The target was a superoxide dismutase family protein from Saccharopolyspora.

Target sequence: MTLRKSFAAGLVVACAVLSACGGGSSEDHSTHMQHGGGDHAGGGMQMNMGDANATPAKDVQGAQLRTNAFTLLPTRAPGTDQAAGTAWLAIHPGGTTVTLEMTGLAPNGKYMAHVHAKPCAEEAGGEHFKFDPAGSEMPPNEIHLAFTADATGRGFMTAENDKPAEAAKSLVVHPAEFTDNRIACANL

Starting minibinder sequence: MLNDSEKFIVEVLLEYIAKHGITEEQAKNPKNLDPFYKHFPIPESTEELLEMYEQYLKEKEEQ

The two are predicted to dock like this:
């Protein structure tokens, strides 16, 4: 109902008068800091689990590239026995880029992948990799890739992070709603 | 409002509740979202997940 005015502050923004050309507020430029503020803003600030149009990890210039094939895991979801593909992790001056490309997934299925802290042979990748071990389980403290397989069962996604994930060991894929069904893991 | 990643999460939730016969009213109770939240603390609480869901519905009606 209300909401016609958030009078709050009105003190600082007055300078926006010049943005005659900027269009939106130019604070976008990365929103100072990380925005951690949204109080409740829904996380617009941390919900970045990939962009299929981002430069794939293998194409990032000047990167230290790690890559490997996915290996199937015994905990995989029904219907994923043919899952296969490749993961790439690029460490570069801008941080980390992670890309996956897979086939053999359920058509139109929704999946997620996480960067993990252990090799695939150790607890199927173990825990999620975190830049700050005491920090959040959400990006940007973790690297997540969220994607939908196409009608032929192919999946693709790239995630970017502004920190170098040098201690990352693997990438693990599972159905978005069944996290215990680890389908495949690639050592990185 | 919601970015592509946030929409993805809500869409996975919608598929979940449809498959399990959860009504729209039941989905507004954060505890009914616990199975989706369990291994994915995305967002960090089921209350935030409910806020995303409500925002998603709102944006859909504005279309």
């Amino acid at each position: 109902m209300t909401l016609r005015k958030s009078f709050a502050a009105g003190l600082v923004v007055a300078c926006a008068v010049l943005s005659a050309c900027g269009g939106g507020s130019s604070e976008d430029h990365s929103t100072h800091m990380q925005h951690g503020g949204g109080d409740h803003a829904g996380g617009g600030m941390q919900m970045n689990m990939g962009d299929a149009n981002a430069t794939p990890a293998k194409d990032v210039q000047g990167a230290q590239l790690r890559t490997n094939a996915f290996t199937l895991l015994p905990t995989r979801a029904p219907g994923t026995d043919q899952a296969a593909g490749t993961a790439w992790l690029a460490i570069h001056p801008g941080g980390t880029t992670v890309t996956l490309e897979m086939t053999g997934l359920a058509p139109n299925g929704k999946y997620m992948a996480h960067v993990h802290a252990k090799p695939c042979a150790e607890e199927a990748g173990g825990e999620h990799f975190k830049f700050d071990p005491a920090g959040s389980e959400m990006p940007p403290n973790e690297i997540h890739l969220a994607f939908t397989a196409d009608a032929t069962g192919r999946g693709f996604m790239t995630a970017e992070n502004d920190k170098p994930a040098e201690a990352a060991k693997s990438l693990v894929v599972h159905p978005a709603e069944f996290t215990d069904n680890r389908i495949a893991c690639a050592n990185l | 409002m919601l970015n592509d990643s946030e929409k993805f999460i809500v869409e996975v939730l919608l598929e979940y509740i449809a498959k399990h016969g959860i009504t729209e009213e039941q989905a507004k109770n954060p505890k009914n979202l616990d199975p989706f939240y369990k291994h994915f603390p995305i967002p960090e609480s089921t209350e935030e997940l409910l806020e995303m869901y409500e925002q998603y519905l709102k944006e859909k009606e504005e279309q």

Every structure and binding effect described here was computed, not measured.

## Candidate 1: S5I

Binder S5, in helix 1, lay against target loop residues M47, N48 and M49 and hydrogen-bonded to the M49 backbone. In mutant S5I, predicted binding was greatly diminished. The complex could not be modelled reliably. Isoleucine has no hydroxyl and branches close to the backbone, so it probably lost the hydrogen bond and crowded the loop.

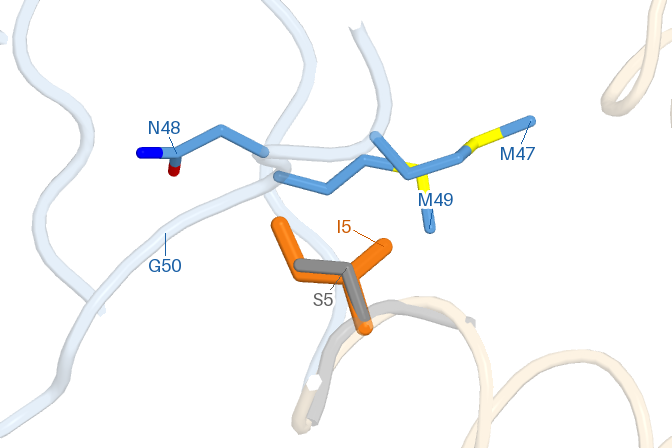
S5I laid onto the earlier pose, with the old side chain gray, the new one orange and target M47, N48, M49 and G50 blue. Here and below, any dashes link polar atoms that lie close in one sampled model; the discussion ignores those that don't recur across predictions.

## Candidate 2: S5M

The same serine, beside target M47 to M49, became methionine. When S5M was introduced into the current lead, still the starting design, predicted binding was weakened. No dependable pose emerged. Flexible methionine may have been easier to accommodate than isoleucine, but it too lacks serine's small size and hydroxyl.

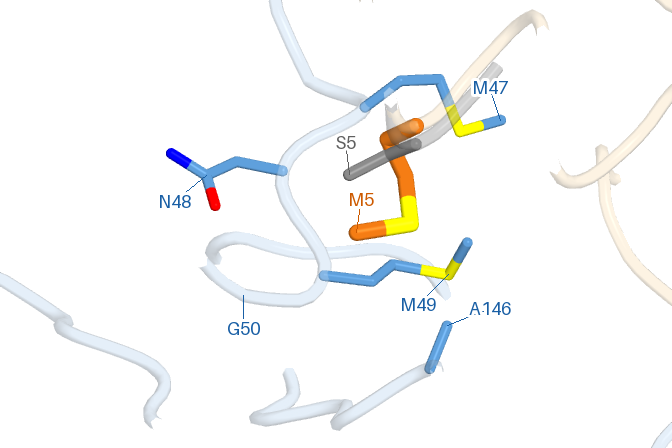
S5M laid onto the earlier pose, with target M47 to G50 and A146.

## Candidate 3: F8M, E15I and E44Q

In binder helix 1, F8 nestled among target K110, M112, A146, F147 and A176, and E15 formed a salt bridge with K110. Binder loop residue E44 hydrogen-bonded to target S136 and touched M138. Set against the current lead, the variant was predicted to be far inferior. Its placement was uncertain. Losing the aromatic ring or the salt bridge could explain the drop, though no replacement was tested alone.

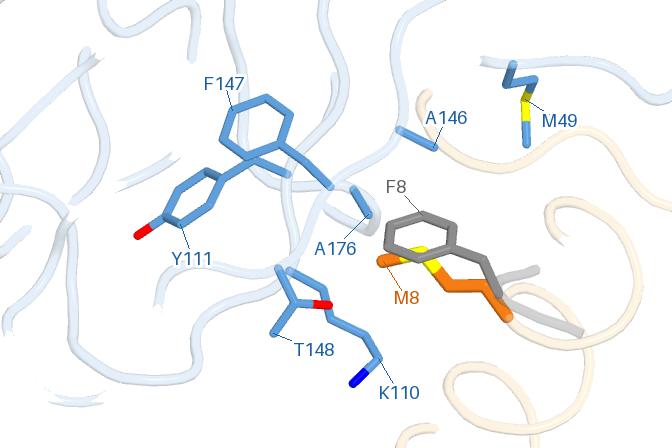
F8M laid onto the earlier pose, with target residues including K110, A146, F147 and A176.

## Candidate 4: Y16H and K19R

Further along binder helix 1, Y16 only grazed target E177, while K19 formed a salt bridge with it. The double mutant showed enhanced predicted binding and became the current lead.

In a shifted pose, H16 rested against target E177 and hydrogen-bonded to it. R19 kept the salt bridge and also reached target F178, and F36 in binder helix 3 gained contact with E177. The compact histidine probably suited the carboxylate better than tyrosine, while arginine offered both charge and a flat surface for packing. Their separate contributions remained unknown.

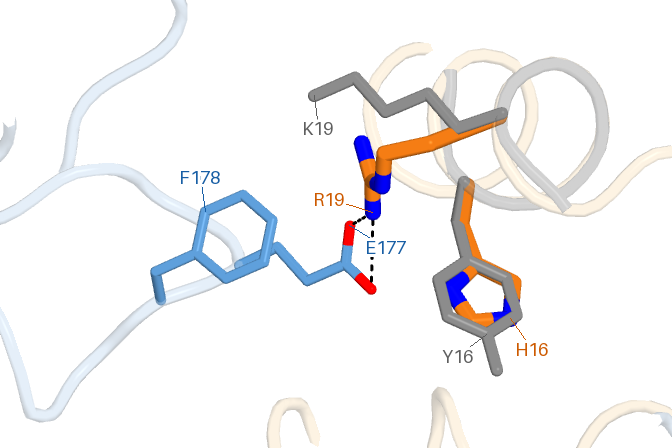
Y16H and K19R with target E177 and F178, the old binder laid onto the new pose.

## Candidate 5: N3M and E11K

Binder loop residue N3 brushed target M47, and E11 in helix 1 formed a salt bridge with target K110. When N3M and E11K were introduced, predicted binding was sharply weakened. No trustworthy arrangement was found. The charge reversal likely put repulsion in place of attraction at K110, although N3M may also have contributed.

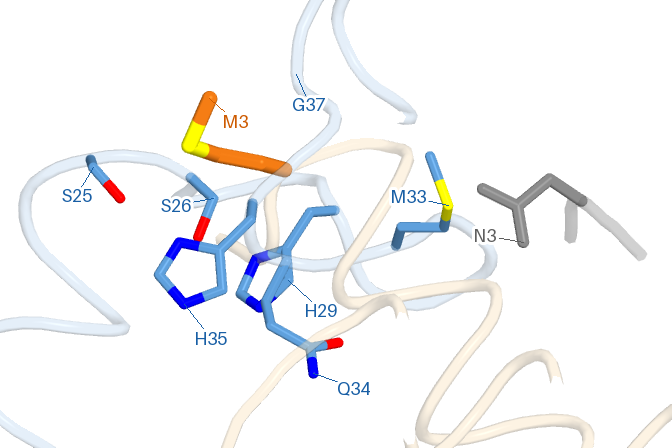
N3M laid onto the earlier pose, with target residues including H29, M33, Q34 and H35.

## Candidate 6: E6L, E15Q and Q26R

In binder helix 1, E6 touched target M47 and E15 touched target K110. Q26, in helix 2, had no consistent partner on the target. Compared with the current lead, this variant's computed binding was much poorer, and its contacts could not be assigned. Each replacement made the binder less negative, which may have been unfavorable near K110, particularly at binder position 15.

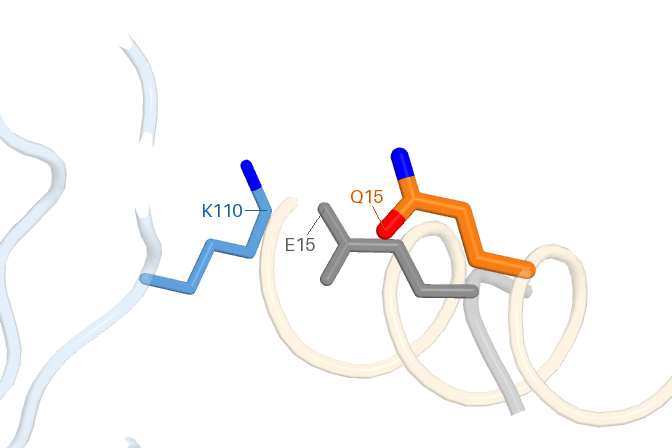
E15Q laid onto the earlier pose, with target K110.

## Candidate 7: I17L

Binder I17 sat in helix 1 without lasting contact with the target. Mutant I17L had enhanced predicted binding and became the current lead, retaining Y16H and K19R. The pose shifted, but L17 did not engage the target either, so contacts did not explain the gain. Leucine generally favors helices more than isoleucine and may have steadied this one.

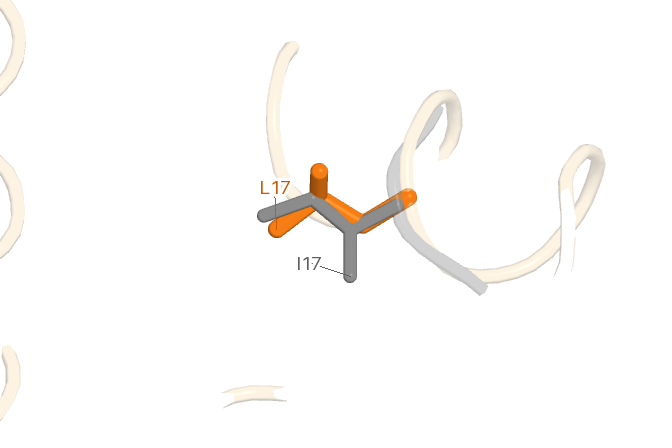
I17L, the old binder laid onto the new pose, with no target residue near enough to draw.

## Candidate 8: F8H and H16F

Binder F8 occupied the patch of target K110, M112, A146, F147 and A176, and binder H16 hydrogen-bonded to target E177. With both helix 1 replacements in the current lead, predicted binding was severely weakened. No reliable pose resulted. The exchange plausibly mismatched both sites, putting a polar ring on a largely hydrophobic surface and a nonpolar ring beside a carboxylate.

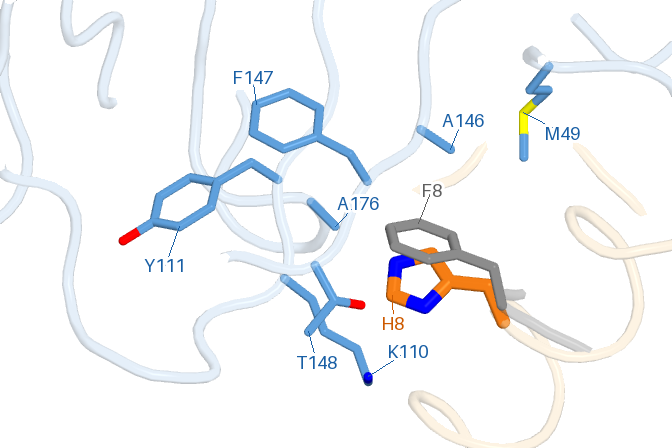
F8H laid onto the earlier pose, with target residues including K110, A146, F147 and A176.

## Candidate 9: S5D

Binder S5 still lay along target M47 to M49, bonded to the M49 backbone. Set against the current lead, the S5D variant was far inferior in predicted binding and could not be placed with confidence. Polarity alone seemed insufficient: a charged aspartate cannot donate a hydrogen bond as serine does, and it is costly to bury.

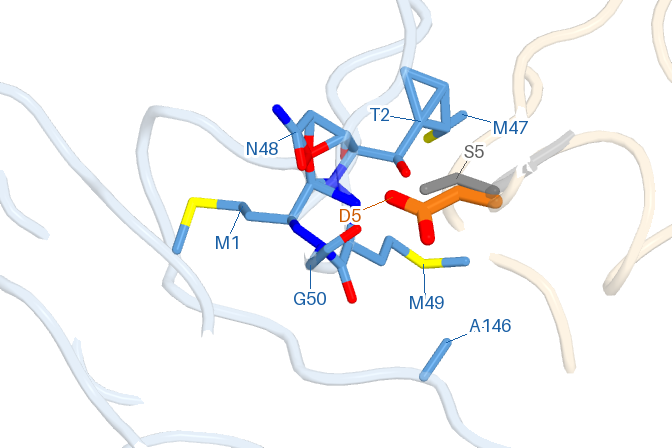
S5D laid onto the earlier pose, with target residues including M47 to G50 and A146.

## Candidate 10: E15D and R19F

In binder helix 1, E15 touched target K110, while R19 paired with target E177 and leaned on F178. The double mutant's predicted binding was diminished.

The binder moved, with D15 forming a salt bridge to target K110 and touching target V17, and binder E6 meeting target M45. However, F19 had no stable target contact, and binder E11 lost both its packing and its salt bridge with K110. The new interactions apparently did not make up for those lost.

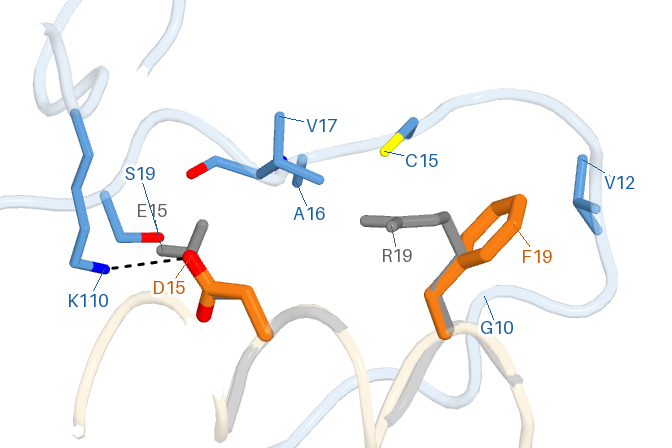
E15D and R19F with target residues including V17 and K110, the old binder laid onto the new pose.

## Candidate 11: M52W

Binder M52, in helix 4, made no regular contact with the target. When M52W was introduced, predicted binding was essentially unchanged, and the current lead stayed. In a shifted pose, the larger tryptophan reached target M47 while binder E6 lost contact with it, so one interaction may simply have offset the other.

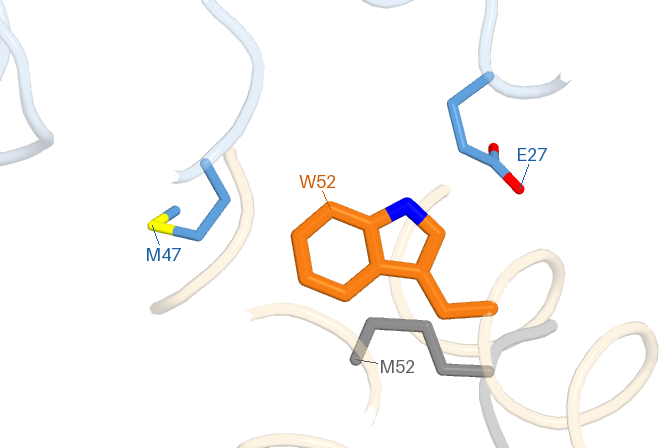
M52W with target E27 and M47.

## Candidate 12: D4N

Binder D4, early in helix 1, had no persistent target partner. The D4N variant's modelled binding was about the same as the current lead's, and it was not carried forward. Although the pose moved, N4 also stayed out of the interface, suggesting that this charge mattered little.

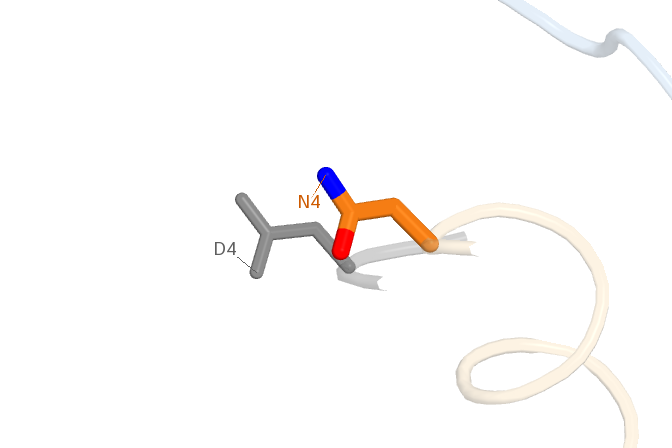
D4N, with no target residue near enough to draw.

## Candidate 13: N3E and E6D

Binder loop residue N3 hydrogen-bonded to the backbone of target M47, and E6 in helix 1 rested against the same methionine. In the double mutant, predicted binding was diminished. The pose changed: E3 touched target H32 instead, and D6 only skimmed target L3 and M47. A looser hold on the M47 loop was the likely cause, through either replacement or both.

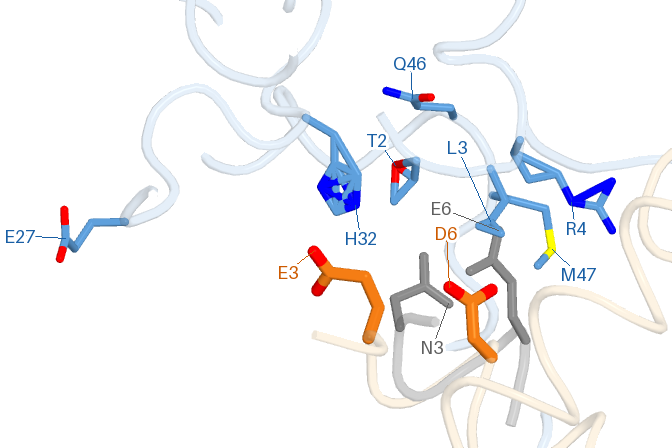
N3E and E6D with target residues including L3, H32, Q46 and M47.

## Candidate 14: S5D, I9V and E44D

In binder helix 1, S5 held the backbone of target M49, and I9 lay against target M47 and M49. Binder loop residue E44 had only marginal contact with target M138. When these replacements entered the current lead, predicted binding was greatly weakened, and no credible pose remained. S5D alone had caused a large drop and was probably sufficient here, so little could be learned about the others.

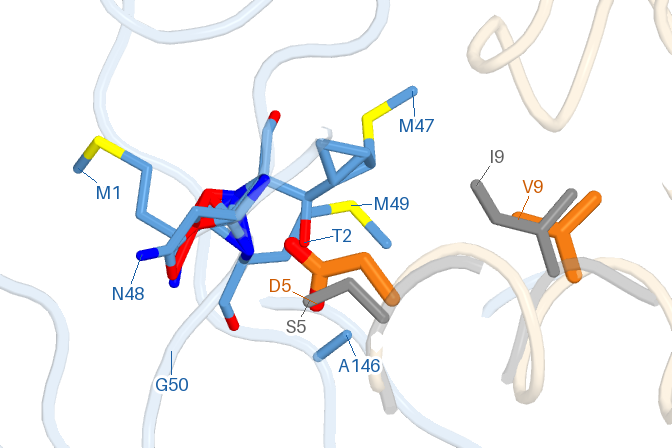
S5D and I9V laid onto the earlier pose, with target residues including M47 to G50.

## Candidate 15: I9V, H39K and M52W

Binder I9 contacted target M47 and M49, H39 in helix 3 grazed target E177 and T179, and M52 in helix 4 lacked a consistent target contact. Set against the current lead, the variant was predicted to bind better and took its place.

In the shifted pose, V9 only brushed the target methionines, K39 remained at the fringe of E177 and T179, and W52 settled against target M47. Binder E6 lost its M47 contact, and E11 its salt bridge to target K110. Since M52W alone had been neutral, the gain presumably required I9V, H39K or a combination of the replacements. The contacts offered no clear explanation.

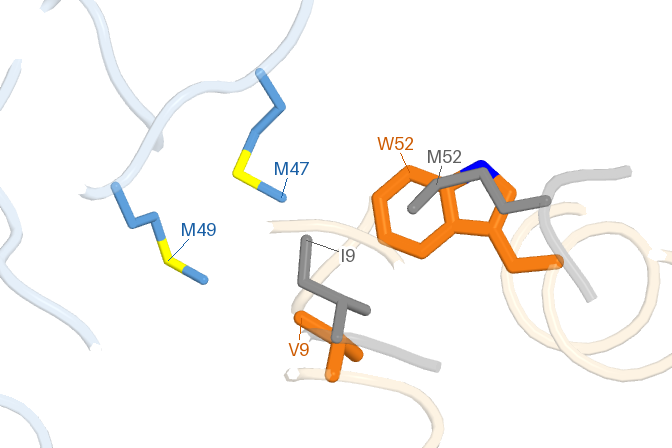
I9V and M52W with target M47 and M49.

## The resulting design

Candidate 15 was the best overall, carrying I9V, Y16H, I17L, K19R, H39K and M52W. Its predicted binding was far better than the starting design's, and its interface was modelled with confidence.

Final sequence: MLNDSEKFVVEVLLEHLARHGITEEQAKNPKNLDPFYKKFPIPESTEELLEWYEQYLKEKEEQ

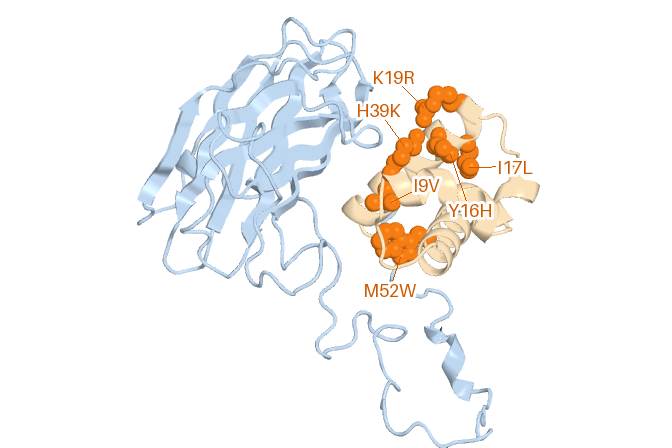
The final complex, with the target pale blue, the binder pale orange and side chains that differ from the start as orange spheres.

## What the predictions favored

Binder helix 1 carried most of the interface. The predictions favored a small hydrogen-bonding serine at position 5, against the target's M47 to M49 loop, over isoleucine, methionine or aspartate. They also favored leucine over isoleucine at position 17, outside the contact surface.

Evidence from combined replacements pointed to phenylalanine at binder position 8 for the hydrophobic patch around target M112 and F147, and glutamates at 11 and 15 beside target K110. Target E177 and F178 appeared to suit a hydrogen-bonding histidine at binder position 16 together with arginine at 19. Around this core in the final model, binder N3 and W52 held target M47, F36 met target E177, and the binder's F40 to E44 loop covered target M112 and M138.

The changes to avoid, by these predictions, were bulk or negative charge at binder position 5 and, less certainly, loss of F8, removal or reversal of the negative charges near target K110, and nonpolar rings in place of H16 and R19.